Researcher: The target is a DUF6668 family protein from Actinomycetaceae: MRNPWAGSGGEFSSDYGDRAAVSGSVRPPVWKPGAQVVAAGGLPIAFAGGYCPLWVVGAHGGAGATSWARLLGAGDAGVSWPDPSRSTRVVVVARTHFAGLRAAQDAGIQWASGQVGRVELVGLILAADAPGRSPKELAPFRQRVAGAFPRVWLVGFQSAWRTGFAWDVPLSRDVRKVLKDMSLIGKDE

The starting design is a 64-residue minibinder: SRFKYEFRAFKGIDKSQAKMLYNFLKNEDLSPEKFKKYLKVFSRFVPEFSEEIKELKEKYKKLQ

Predicted starting complex, target first:
Amino acid sequence: MRNPWAGSGGEFSSDYGDRAAVSGSVRPPVWKPGAQVVAAGGLPIAFAGGYCPLWVVGAHGGAGATSWARLLGAGDAGVSWPDPSRSTRVVVVARTHFAGLRAAQDAGIQWASGQVGRVELVGLILAADAPGRSPKELAPFRQRVAGAFPRVWLVGFQSAWRTGFAWDVPLSRDVRKVLKDMSLIGKDE
Amino acid sequence: SRFKYEFRAFKGIDKSQAKMLYNFLKNEDLSPEKFKKYLKVFSRFVPEFSEEIKELKEKYKKLQ
């Protein structure tokens, strides 16, 4: 029920915490001939180390891609798009401050313009960057960015993640909602 | 099926985002098929960049 994605990417989900995976899997540090470079403020496209049916893409550094990938049993693409050998699904994660929303917007434009091949965009996780209310000034921009994604989850500030790994602490209601919804999306297809 | 999200994604882009898309198309060696696809998107959603669109159409003709 919780993780329909876990069964297909075995070596990825179980070993991801050892950090060796980031050097040889979904976060390539080097360019190869033919690799695409996106100059429009979007994310680079990385070579995937293996097939995952779902990847988490951080729109910017500090977006929480590793935490969400571990919680979802998904591939962690860091701040890059996966370049899989066959079609895969992606959820983008970003923080709710202005720079995070801008980065999410840029990623959405990149995907919508056809720059990212073999990727089905599932949605966007907008994770609060601070406790308390979001500034009212950001609401129109947040709504515009959100409208470009098939599905959006607004996740409140996760203070427990400051003092422990997301996968080691109790799940908040907002986090459980994401996991439940993603589980149902996986079962539909 | 993804058309409405494409429309929404491009509806609010600013001039700097448009310039970056233009520079991507201008400078990258894309296959003719990919170039045509991206040029169609650019022309539809950034029509005010008429000189840039003209230049990109010239480049597409060279690709056949």

Where does it sit?

Modeller: Mainly along the target helix running from Arg102 to Ser113, and against target Arg144 to Pro150 and a loop around target Ala40. All structures and binding effects here are predictions, not measurements.

Researcher: That is our first working design. Is a candidate with the binder replacements Gly12→Val and Met20→Asn worth pursuing?

Modeller: No, it should bind worse. Gly12 grazes target Gln105 and Arg144 from a loop, while Met20, in helix 2, rests on target Ala39. Shorter, polar asparagine may forfeit that nonpolar contact, but the candidate cannot be placed reliably.

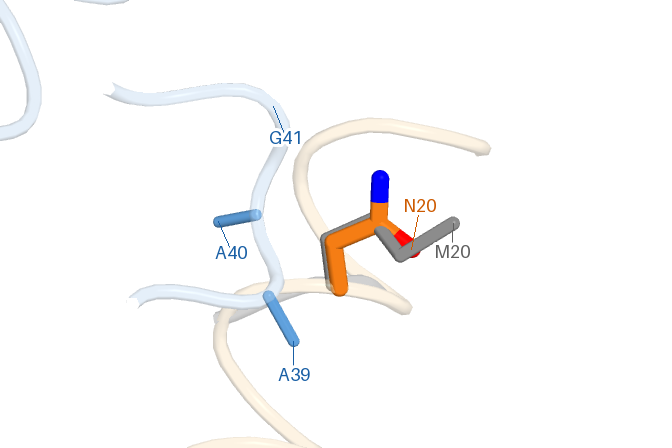
Met20→Asn overlaid on the earlier pose near target Ala39, with the old side chain gray, the new orange and target residues blue. Dashes in these pictures mark polar contacts in a single prediction; the description keeps to bonds found in a majority of the models.

Researcher: Is Gly12→Leu with Val41→Ile better, worse or a tie?

Modeller: Worse, as predicted by an uncertain model of the complex. Val41, in helix 3, has no lasting target contact, and leucine adds bulk to the loop, but neither can be singled out.

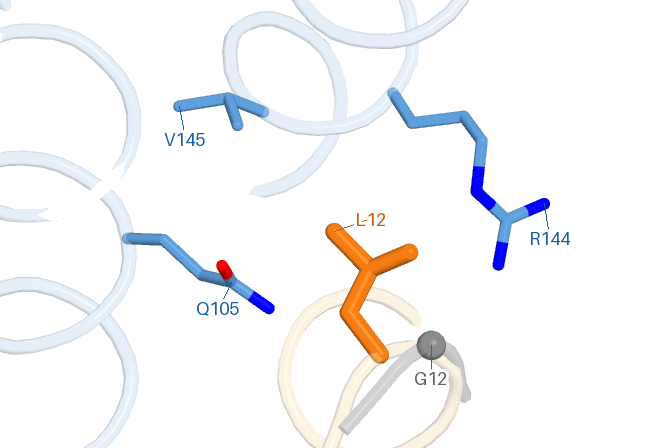
Gly12→Leu beside target Gln105 and Arg144.

Researcher: Do Tyr5→Trp and Met20→Leu improve affinity over the working design?

Modeller: No, predicted affinity is poorer. Tyr5, in helix 1, lies against target Ala148, Phe149 and Pro150. A larger ring might crowd them, though no dependable structure emerges to check.

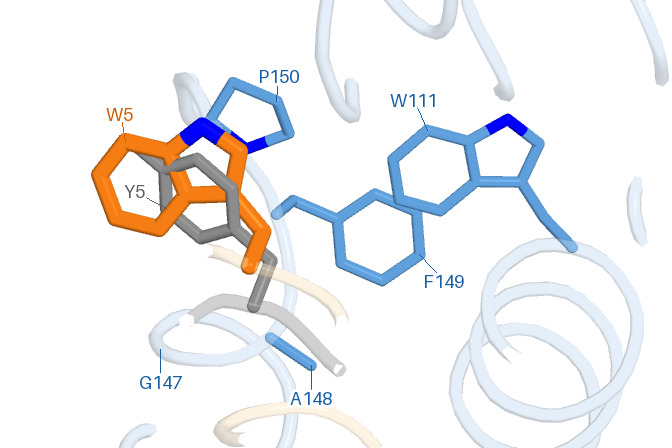
Tyr5→Trp with target Ala148, Phe149 and Pro150.

Researcher: Might Ala9→Val, Ser16→Gln and Met20→Ile weaken binding?

Modeller: Yes, poorer binding is expected, with the placement unresolved. Ala9 meets target Ile109, and Ser16 hydrogen-bonds to target Arg102. Larger side chains may fit badly there, and valine and isoleucine are less suited to helices.

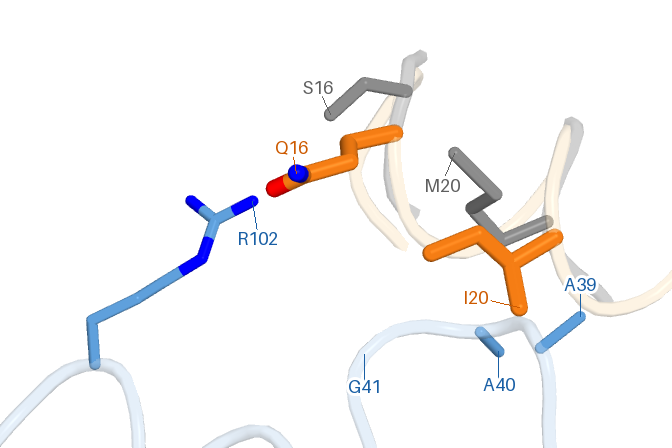
Met20→Ile and Ser16→Gln overlaid on the earlier pose near target Ala39 and Arg102.

Researcher: Is Arg8→Met with Phe10→Tyr and Phe24→Gln worth pursuing?

Modeller: No, it should bind worse, and its position is uncertain. Methionine cannot reproduce Arg8's side-chain hydrogen bond to the target Gly147 backbone. Packing of Phe10 against target Ala112 and Ser113, and of Phe24 against target Gln115, may also suffer.

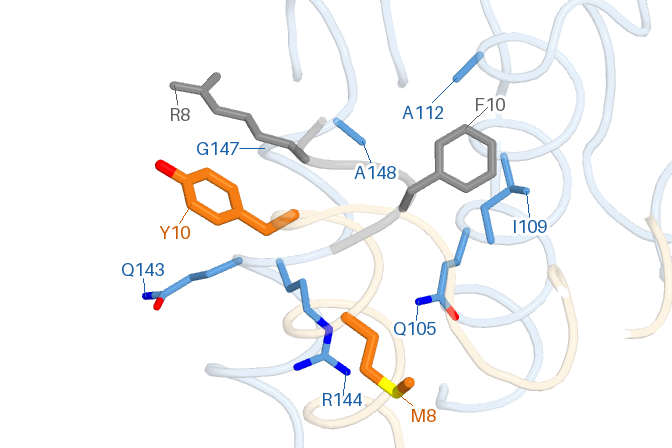
Phe10→Tyr and Arg8→Met overlaid on the earlier pose near target Ala112 and Gly147.

Researcher: How would you tag Gln17→Ala with Glu28→Phe: better, worse or tie?

Modeller: Worse in the prediction, with no trustworthy pose. Glu28, in a loop, lacks a steady target partner, but Gln17, in helix 2, hydrogen-bonds to target Gln105 and Asp106. Removing its amide is a plausible cause.

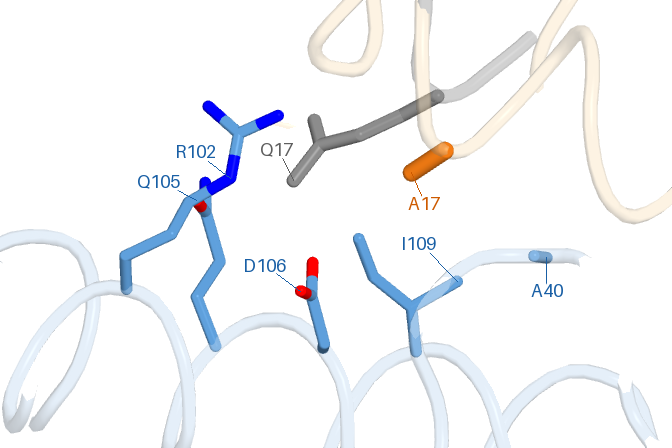
Gln17→Ala overlaid on the earlier pose near target Gln105 and Asp106.

Researcher: Do Phe3→Glu, Gly12→Phe and Phe24→Tyr give better affinity?

Modeller: Yes, computed affinity improves, making this the working design. Phe12 lies against target Arg144, which glycine only grazed, and aromatic rings suit arginine's flat, charged end. Tyr24 keeps the target Gln115 contact, Glu3 stays off the interface, and Ser16 loses its hydrogen bond. The new ring may help, but its effect is not isolated.

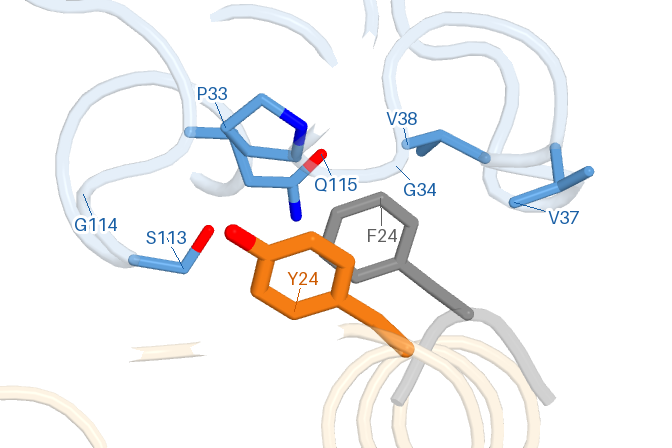
Phe24→Tyr near target Ser113, Gly114 and Gln115.

Researcher: Might Asp29→Glu with Val46→Leu bind more poorly?

Modeller: No, it should bind better, and both are kept. Neither loop position steadily touches the target before or after, so the effect seems indirect. The binder shifts: Met20 trades target Ala40 for Ile109 and Gln110, and Ser16 regains target Arg102, while Tyr24 leaves target Gln115 and Tyr38 leaves target Ser113.

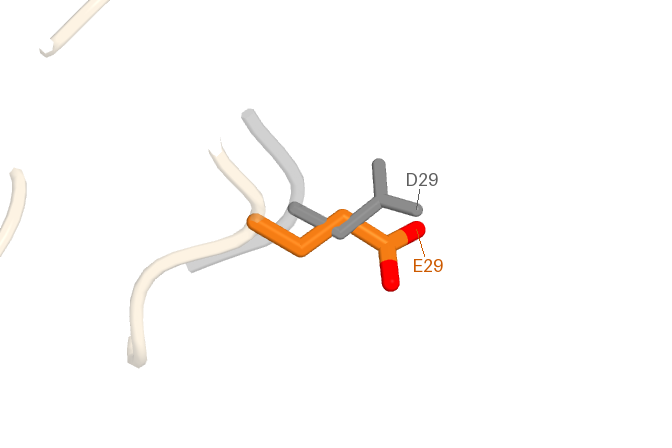
Asp29→Glu, with the old binder overlaid on the new pose and no target residue close enough to draw.

Researcher: Is Ser16→Glu with Glu28→Gly worth pursuing?

Modeller: Yes, predicted binding improves, and both carry forward. Glu16 only brushes target Arg102, though charge attraction may offset the lost hydrogen bond. Gly28 gives up a marginal contact with target Ser113, and Met20 gains target Asp106.

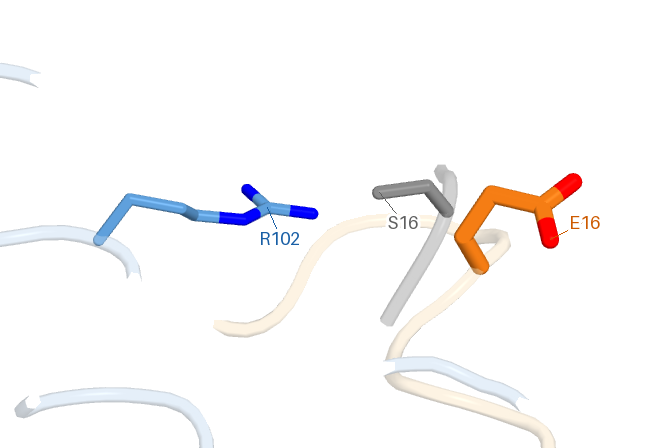
Ser16→Glu beside target Arg102.

Researcher: Better, worse or tie for Leu25→Gly with Tyr38→Phe?

Modeller: Better, by prediction, so both join the working design. Position 25 stays off the interface. Phe38, in helix 3, reaches target Ser113, as tyrosine no longer did. Binder Lys34 gains a hydrogen bond to the target Ala112 backbone, and Tyr24 recovers target Gln115. Dropping the hydroxyl may let helix 3 settle closer.

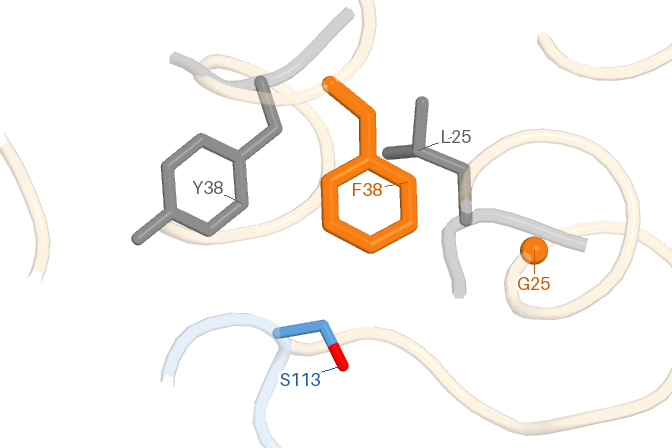
Tyr38→Phe and Leu25→Gly with target Ser113, the old binder overlaid on the new pose.

Researcher: Do Phe10→Ala and Phe12→Gln raise affinity?

Modeller: No, modelled affinity is far poorer. Ala10 loses the ring's contacts with target Ala112 and Ser113. Gln12 hydrogen-bonds to target Gln105 and the target Arg144 backbone, but the binder shifts and its Gln17 loses target Gln105. The new bonds apparently cannot cover those losses.

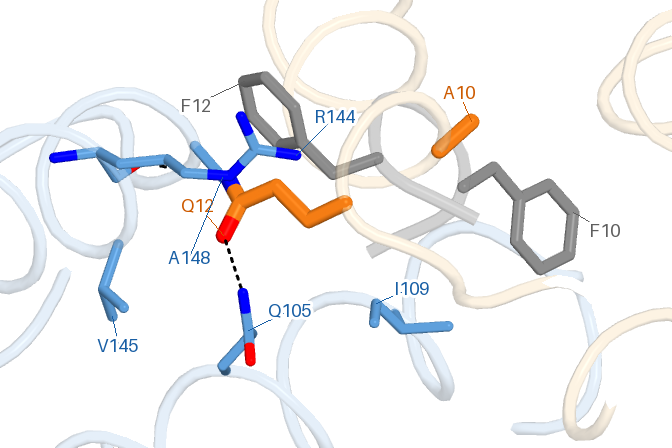
Phe12→Gln and Phe10→Ala with target Gln105, Ile109 and Arg144, the old binder overlaid.

Researcher: Would you expect poorer binding from Glu6→Leu with Gln17→Gly?

Modeller: Yes, much poorer binding is expected, without a credible pose. Glu6, in helix 1, normally rests on target Ala112. Glycine removes Gln17's hydrogen-bonding side chain and may also loosen helix 2.

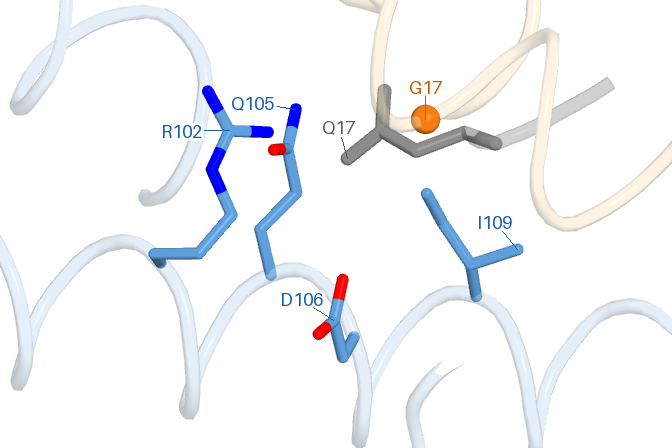
Gln17→Gly with target Arg102, Gln105, Asp106 and Ile109.

Researcher: Is Phe12→Tyr with Tyr24→His worth taking further?

Modeller: No, it should bind far worse. Tyr12 still meets target Arg144. His24 keeps target Gln115 and bonds to the target Ala40 backbone, but loses target Gln110 and Ser113. The pose moves and Met20 leaves target Ile109, so reduced packing may be responsible.

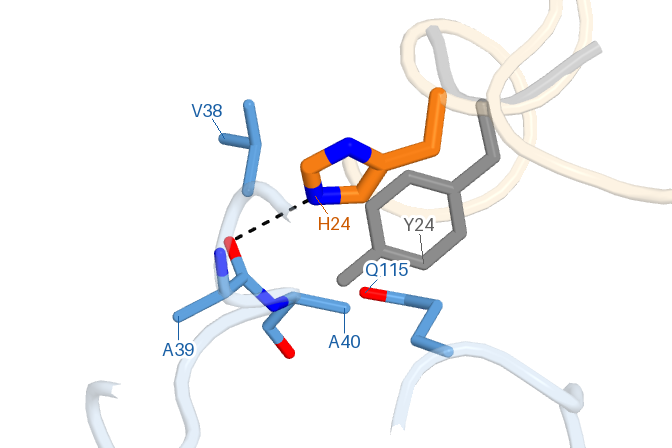
Tyr24→His with target Ala40 and Gln115, the old binder overlaid.

Researcher: Tag Phe12→Gly with Leu30→Val: better, worse or tie.

Modeller: Worse, as computed. Val30 sits more firmly on target Ser113 and Gln115 than leucine did, and binder Glu29 bonds to target Gln115. But Gly12 scarcely reaches target Arg144, suggesting that the ring matters.

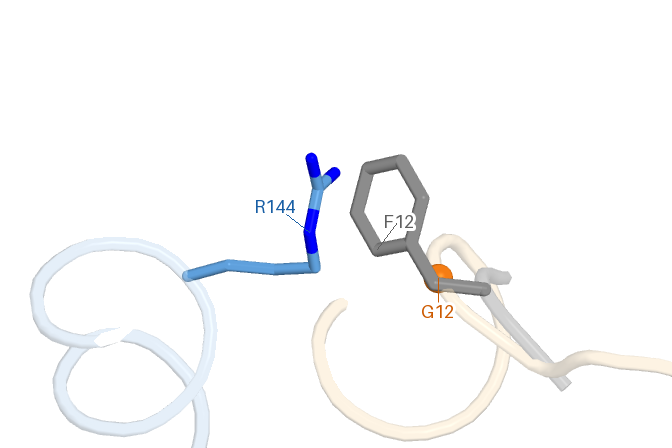
Phe12→Gly beside target Arg144, the old binder overlaid.

Researcher: Do Leu30→Pro and Phe38→Arg improve on the working design's affinity?

Modeller: No, predicted affinity falls sharply. Neither new residue holds a target contact, and binder Lys34 loses target Ala112 and Ser113. Proline may distort the loop, or charged arginine may suit the ring's place poorly.

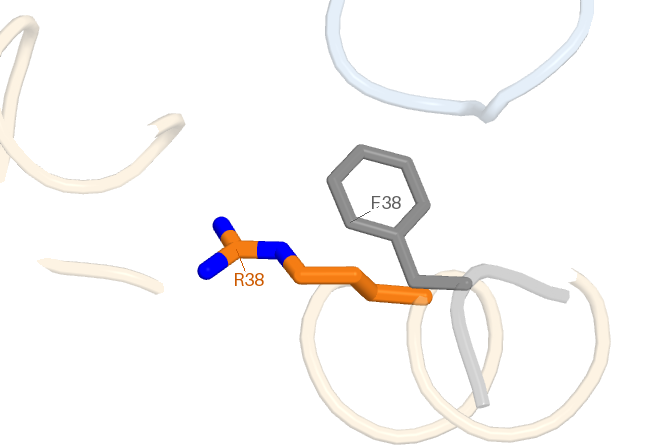
Phe38→Arg, with the old binder overlaid and no target residue close enough to draw.

Researcher: Might Tyr5→Ile with Phe10→Leu bind more poorly?

Modeller: Yes, far weaker binding is expected. Ile5 keeps tyrosine's partners, but Leu10 loses target Ala112 and Ser113, the binder shifts, and its Arg8 leaves target Ala148. Nonpolar character alone seems insufficient at position 10.

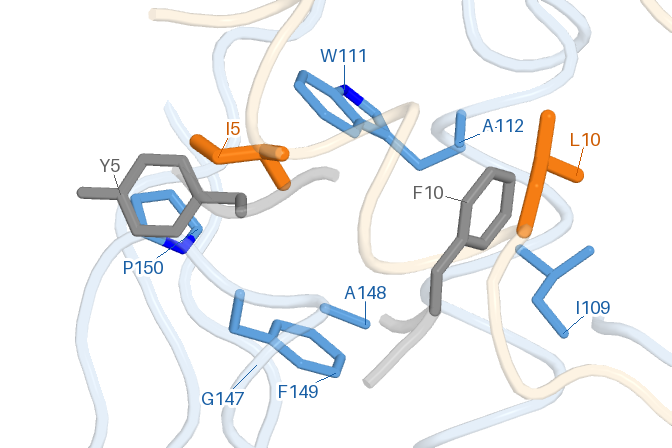
Tyr5→Ile and Phe10→Leu with target Ala112, Ala148, Phe149 and Pro150.

Researcher: Is Arg2→Glu with Lys34→Arg worth pursuing?

Modeller: No, it should bind far worse. Arg2, in helix 1, lies against target Trp111, whose ring generally favors a positive neighbor. Charge reversal could spoil that, or bulkier Arg34 could disrupt the bond to target Ala112. The placement is too uncertain to tell.

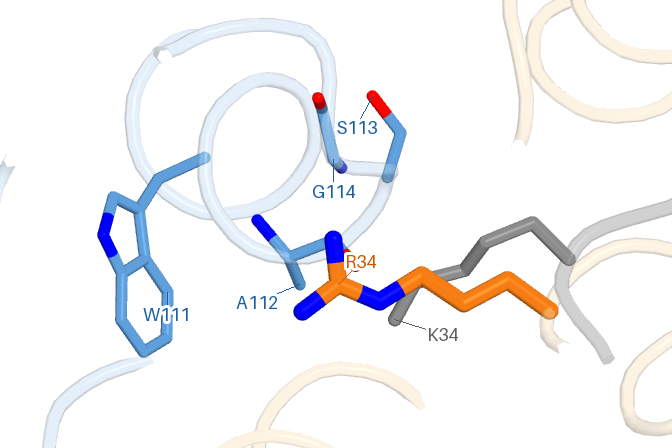
Lys34→Arg near target Trp111, Ala112 and Ser113.

Researcher: Which design is best overall?

Modeller: The one carrying Phe3→Glu, Gly12→Phe, Ser16→Glu, Phe24→Tyr, Leu25→Gly, Glu28→Gly, Asp29→Glu, Tyr38→Phe and Val46→Leu. It has a confidently modelled interface and is predicted to bind far better than the start: SREKYEFRAFKFIDKEQAKMLYNYGKNGELSPEKFKKFLKVFSRFLPEFSEEIKELKEKYKKLQ

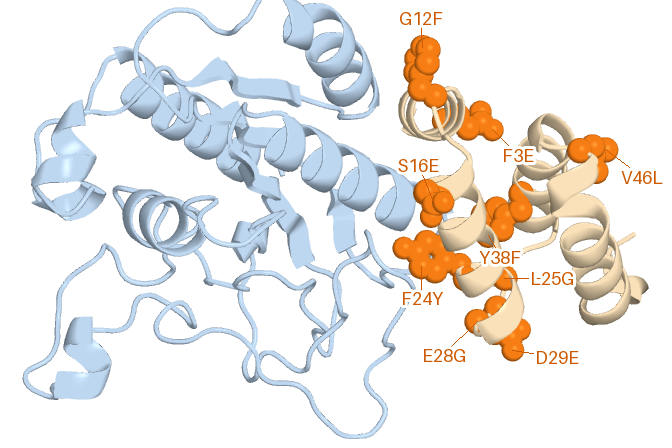
The final complex, target pale blue and binder pale orange, with side chains that differ from the start as orange spheres.

Researcher: What does this target want from a binder?

Modeller: The predictions favor aromatic packing: Phe10 on target Ala112 and Ser113, Phe12 on target Arg144, Phe38 on target Ser113, Tyr24 across target Gln110, Ser113 and Gln115, and Tyr5 on target Ala148 to Pro150. Nonpolar Ala9, Ile13 and Met20 cover target Ile109.

Among polar residues, they favor Gln17's amide at target Gln105 and Asp106, acidic Asp14 in a salt bridge with target Arg102, Arg2 against target Trp111, and Arg8 and Lys34 donating hydrogen bonds to the target backbone.

They discourage removing the rings at binder positions 10, 12 and 38, truncating Gln17, or trading packing for new hydrogen bonds. Because every candidate combines replacements, each single-position preference remains an inference.